The target was an HTH deoR-type domain-containing protein from an Acidobacteriota bacterium.

Target sequence: MNSTEMMRREILRLAGATARSAFINVRRISAFYNVPEKTVRSELTKLADENRIRLAGWDGRQVRPLAEWRNREEFVENSPEGFPVRVELVE

Starting binder: MLQELVERLEKLVEEGKKSSFEEAQEIMVEMFAEKAENGFDEEEEKLEDRLWDLYYEYLDKIRQQ

A model of the two together, with the target as the first chain:
Amino acid sequence: MNSTEMMRREILRLAGATARSAFINVRRISAFYNVPEKTVRSELTKLADENRIRLAGWDGRQVRPLAEWRNREEFVENSPEGFPVRVELVE
Amino acid sequence: MLQELVERLEKLVEEGKKSSFEEAQEIMVEMFAEKAENGFDEEEEKLEDRLWDLYYEYLDKIRQQ
């Protein structure tokens, strides 16, 4: 199992700890797996595209659902570094 | 202000009640808002790290219920 798959499983584990939702510290995930934060956000968008999660990110003022962002690239590339995402599991 | 958030979250961890989930979420949102508005210096980053530790500890405790 590669590091990308380990990262995805950990994110899903964290989101499932409670009521299927959690804030995910993207900086900690990035540091643990030694990848850029934008790579973590990119994998999160893939999980959302697979209908595994609902995703919201920090846009500079508030946590906003991914669907409200201009596009996936803005979320991946332009989210402020060091801010979390909210991940909610799809049932 | 961050120290107050830490103390609030420590209490939620100590109580370990699933019913406190929304309060834990609010504490974290307050921290995010403060960071976005004012930024954090080195001491505040330590408190931020403490808050993340407490948040995940809280989630782990309520998962066991």

All structures and binding outcomes here were computed predictions, not measurements.

Carrying glutamine 64 to arginine, the binder was predicted to bind like the starting design, which remained the baseline. Neither side chain, near the end of helix 3, touched the target steadily. Binder Phe21 and Glu22 picked up contacts with target Arg20, to no apparent benefit.

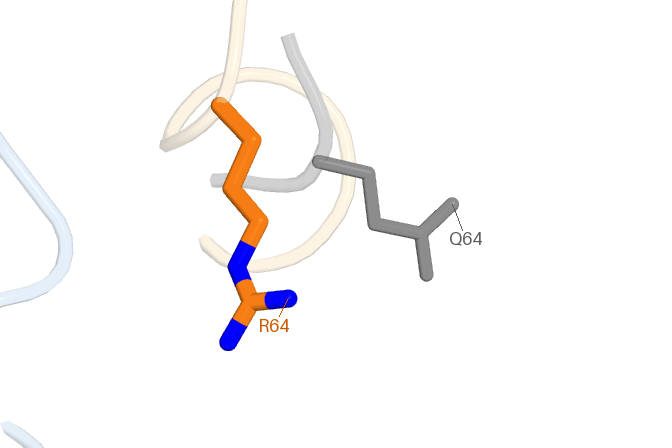
Glutamine 64 to arginine, with the old side chain gray and the new one orange; target residues, blue in these close-ups, are too distant to appear. The close-ups each come from a single predicted structure, whose polar contacts are dashed; the text goes by what most predictions agree on, which may be fewer bonds.

Following valine 29 to methionine, aspartate 53 to glutamate and tyrosine 55 to alanine, predicted binding was far weaker. The variant could not be placed reliably. Binder Val29 and Tyr55 had rested against target Phe23, Tyr55 also hydrogen-bonding to its backbone, while Asp53 had paired with target Arg28. Losing the tyrosine ring was a plausible cause, though untested alone.

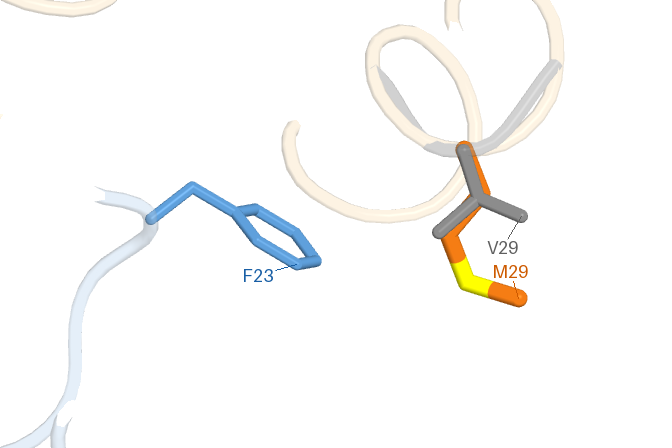
Valine 29 to methionine beside target Phe23, with the variant laid onto the earlier design's pose.

With alanine 33 to serine in place, the modelled binder engaged the target better and became the baseline. Both residues, on helix 2, only grazed target Trp58. Binder Phe21 and Glu22 gained contacts with target Arg20, but those had appeared before without helping, so the improvement remained unexplained.

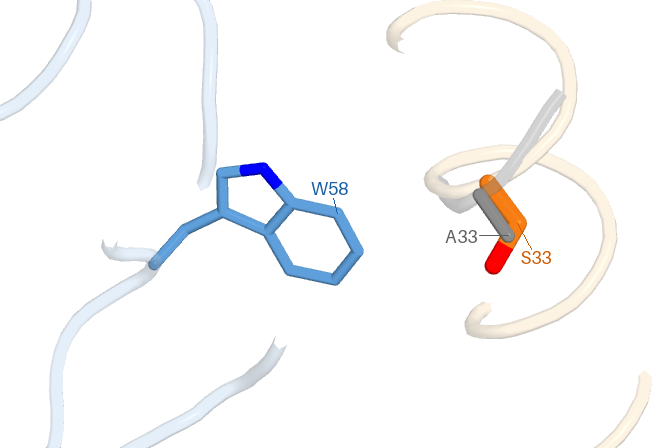
Alanine 33 to serine beside target Trp58.

Predicted affinity following glutamine 25 to tryptophan and isoleucine 62 to threonine turned out far lower. The tryptophan reached beyond target Phe23 to Ala22 and Arg86, and the threonine replaced packing on target Thr18 with a hydrogen bond. However, binder Phe32 left target Trp58, and the Arg20 contacts vanished. The bulky ring may have shifted helix 2.

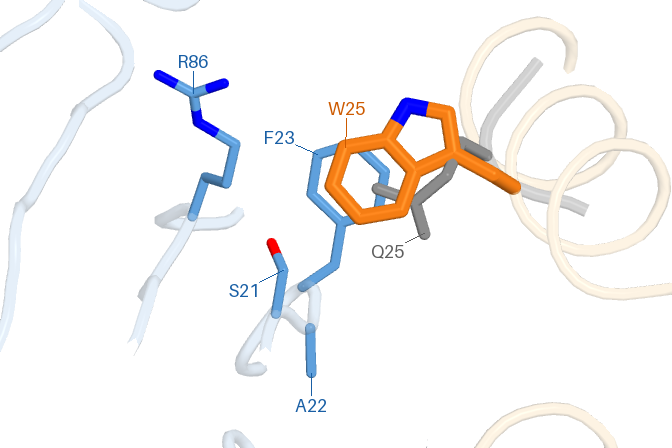
Glutamine 25 to tryptophan among target Ser21, Ala22, Phe23 and Arg86.

After phenylalanine 21 to glutamate and isoleucine 62 to valine, the computed complex held about as before, leaving the baseline unchanged. Glu21 merely brushed the target loop where the ring had met Thr18 and Arg20, and Val62 lost hold of Thr18. These contacts were perhaps dispensable, or offset by others, including a new hydrogen bond from binder Gln25 to the target's Ser21 backbone.

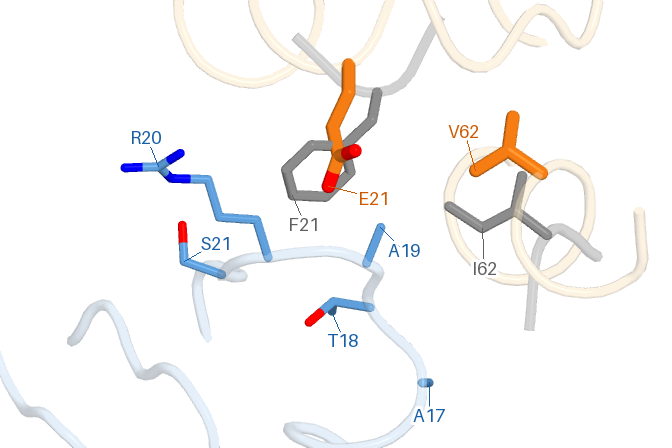
Phenylalanine 21 to glutamate and isoleucine 62 to valine near target Ala17 through Ser21.

The model suggested that tyrosine 56 to asparagine with arginine 63 to tyrosine left affinity lower. On helix 3, Tyr56 had lain against target Leu14 and Asn25 and hydrogen-bonded to the Asn25 backbone; the shorter asparagine hardly reached the target. Tyr63 removed a like-charge pairing with target Arg13, but also gave up a hydrogen bond to its backbone.

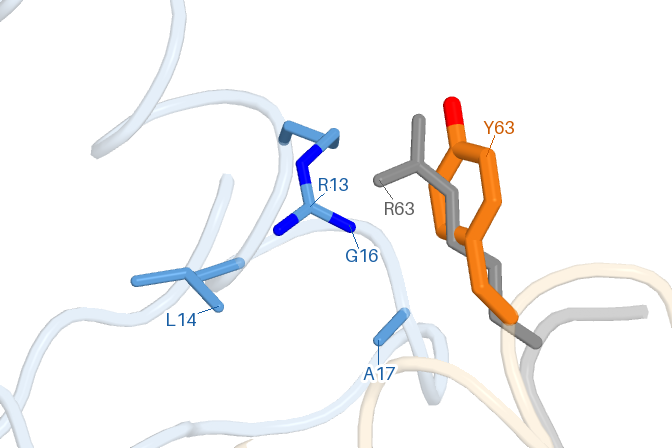
Arginine 63 to tyrosine near target Arg13, Leu14, Gly16 and Ala17.

Carrying methionine 28 to valine and tyrosine 56 to phenylalanine, the binder was expected to bind far worse. Val28 still touched target Phe23. Phe56 preserved the ring's packing but lost the bond to target Asn25, suggesting that the hydroxyl mattered. The valine might have contributed too, since helix 2 lost contacts with target Trp58 and Gly82.

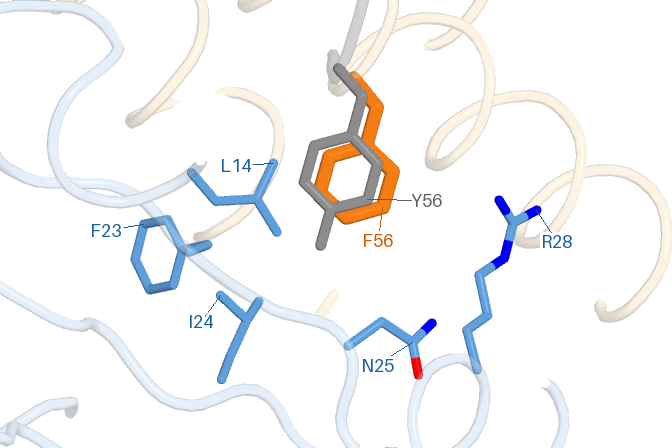
Tyrosine 56 to phenylalanine near target Leu14, Phe23, Ile24, Asn25 and Arg28.

Following lysine 18 to glutamate and glutamate 48 to aspartate, predicted binding was stronger, and this variant became the baseline. Neither new residue made a steady contact, although Glu48 had skimmed target Gly82. The added negative charge may have suited this arginine-rich surface, but the contacts offered no explanation.

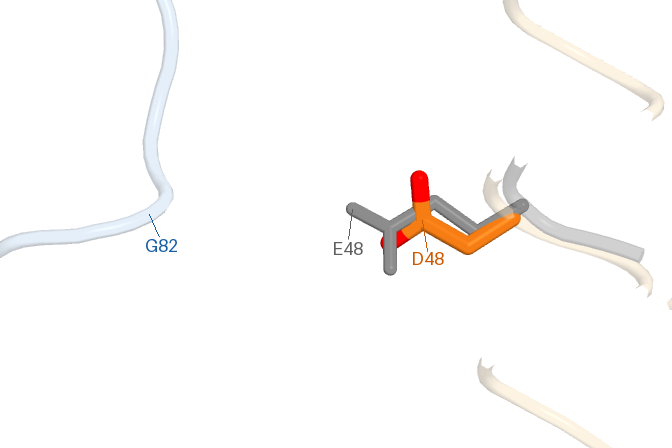
Glutamate 48 to aspartate near target Gly82.

With lysine 35 to arginine, alanine 36 to valine and tryptophan 52 to methionine in place, modelled engagement was far worse. No dependable binding arrangement emerged. Binder Trp52 had spanned target Phe23, Ile24, Asn25 and Pro84, a surface methionine probably could not cover. Lys35 and Ala36 had both rested on target Phe83, so blame could not be assigned.

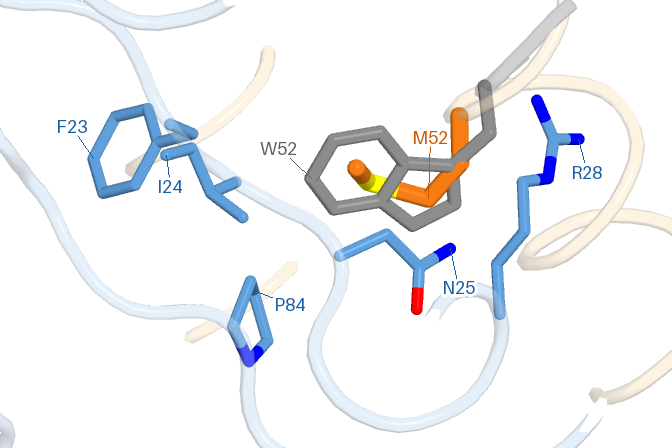
Tryptophan 52 to methionine among target Phe23, Ile24, Asn25, Arg28 and Pro84.

Computed affinity following leucine 59 to tyrosine and arginine 63 to tyrosine was much lower. Both rings kept contact with target Ala17. Tyr59 added hydrogen bonds to the target backbone at Leu14 and Ala17, and Tyr63 one to target Arg20, while binder Phe21 left target Thr18. Two large rings may have crowded this edge despite the new bonds.

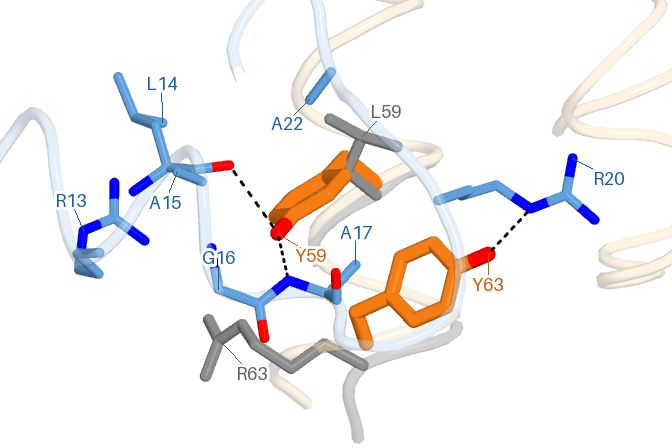
Leucine 59 and arginine 63, each changed to tyrosine, near target Arg13 through Ala17, Arg20 and Ala22.

Owing to glutamine 25 to glutamate, lysine 35 to leucine and alanine 36 to phenylalanine, the predicted complex weakened. Glu25 gained a salt bridge with target Arg86. Leu35 still touched target Phe83 but could not hydrogen-bond to the Gly82 backbone as lysine had, and Phe36 traded target Trp58 for Gly60. These losses may have outweighed the bridge.

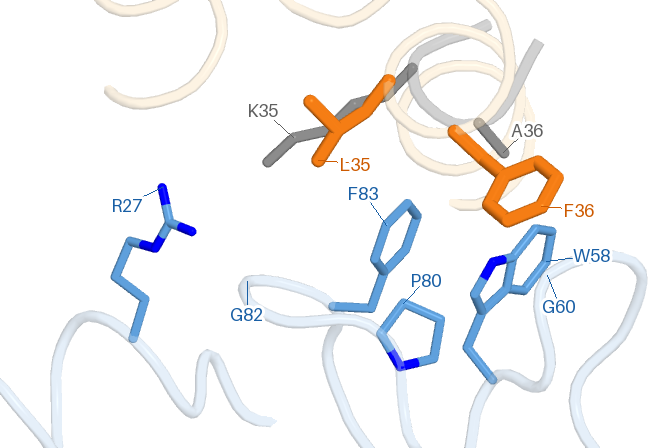
Alanine 36 to phenylalanine and lysine 35 to leucine near target Trp58, Gly60, Gly82 and Phe83.

The model suggested that glutamine 64 to arginine, tried on the newer baseline, left affinity about where it was, and it was not retained. The position again made no steady contact. Binder Glu18 paired with target Arg20, while packing on target Leu14, Ala17 and Thr18 thinned.

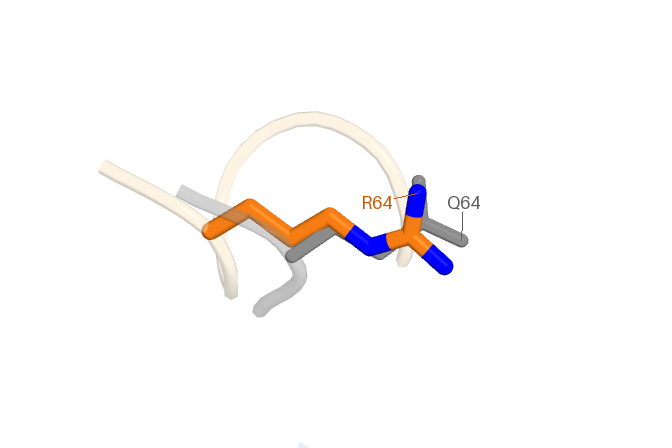
Glutamine 64 to arginine, with no target residue near enough to draw.

Carrying glutamine 3 to glutamate, aspartate 60 to glutamate and glutamine 64 to arginine, the binder was predicted to bind better and became the baseline. None of the new residues touched the target steadily; Asp60 had just reached target Arg13. The bridge from binder Glu18 to target Arg20 had also formed with Arg64 alone, without benefit. The glutamates may therefore have helped indirectly, through charge or helix stability.

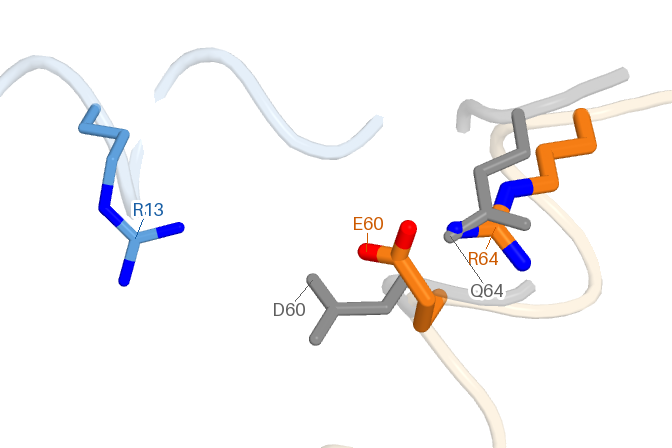
Aspartate 60 to glutamate and glutamine 64 to arginine, with target Arg13.

Following lysine 35 to tyrosine and glutamate 44 to glutamine, modelled binding was weaker. Position 44 made no steady contact either way. Tyr35 stayed against target Phe83 but, like leucine, lacked the bond to target Gly82. That bond seemed worth the lysine's proximity to the positive target Arg27, although removing an acid might also have hurt.

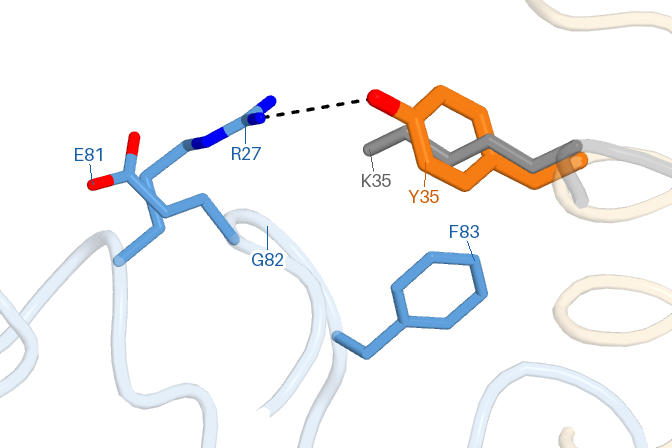
Lysine 35 to tyrosine near target Arg27, Glu81, Gly82 and Phe83.

With glutamate 18 to glutamine, phenylalanine 32 to asparagine and lysine 35 to histidine in place, predicted engagement was far poorer. Gln18 lost the salt bridge with target Arg20, and His35 held no steady contact. Asn32 kept target Trp58 and Pro84 but lost Phe23 and Phe83; a small polar residue probably suited this aromatic patch poorly.

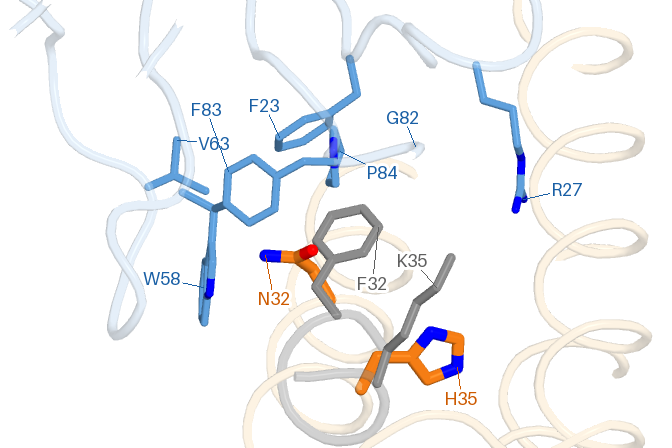
Phenylalanine 32 to asparagine and lysine 35 to histidine near target Phe23, Trp58, Gly82, Phe83 and Pro84.

Predicted affinity following phenylalanine 21 to tryptophan and alanine 36 to serine turned out higher, and both were retained. Trp21 stayed against target Arg20 and added packing on Ser21 and a hydrogen bond to its backbone, which binder Gln25 relinquished. Ser36 kept target Phe83 and hydrogen-bonded to Trp58. Each offered a donor or acceptor without sacrificing packing, and either could have helped.

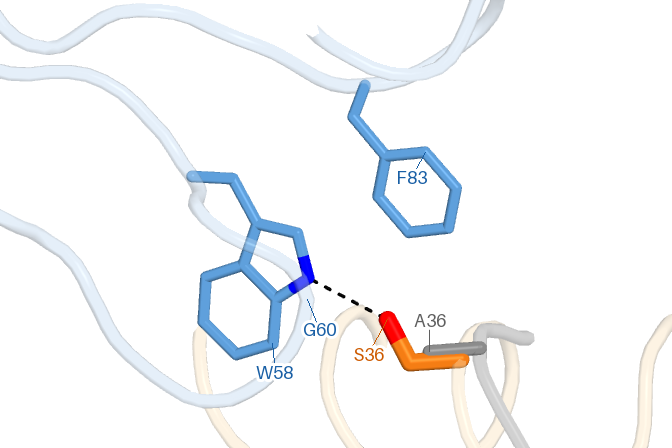
Alanine 36 to serine beside target Trp58, Gly60 and Phe83.

That variant was the best overall, predicted to bind far better than the start, with a confidently modelled interface. It carried Glu3, Glu18, Trp21, Ser33, Ser36, Asp48, Glu60 and Arg64.

Final binder: MLEELVERLEKLVEEGKESSWEEAQEIMVEMFSEKSENGFDEEEEKLDDRLWDLYYEYLEKIRRQ

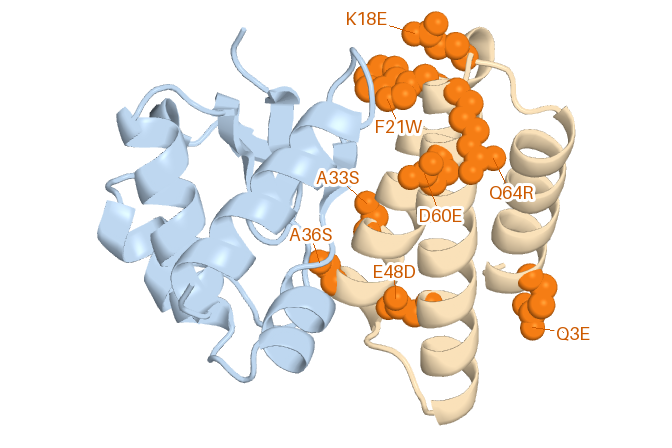
The final complex, with the target pale blue, the binder pale orange and side chains differing from the start as orange spheres.

The predictions favored a hydrophobic core around target Phe23, built from binder Met28, Val29, Phe32, Trp52 and Tyr55, with Gln25 alongside. They also favored side chains that both packed and hydrogen-bonded: binder Tyr56 at target Asn25, Lys35 at Gly82 and Phe83, Trp21 at Ser21, and the small Ser36 at Trp58. Acids matched the target's arginines, with binder Glu18 facing Arg20, Glu45 and Asp48 facing Arg27, and Asp49 and Asp53 facing Arg28.

Since most substitutions came in groups, the warnings were tentative. The predictions argued against shrinking the binder's aromatics at 32, 52, 55 and 56, replacing Lys35, or putting large rings at 25, 36, 59 and 63, even where those rings made new contacts.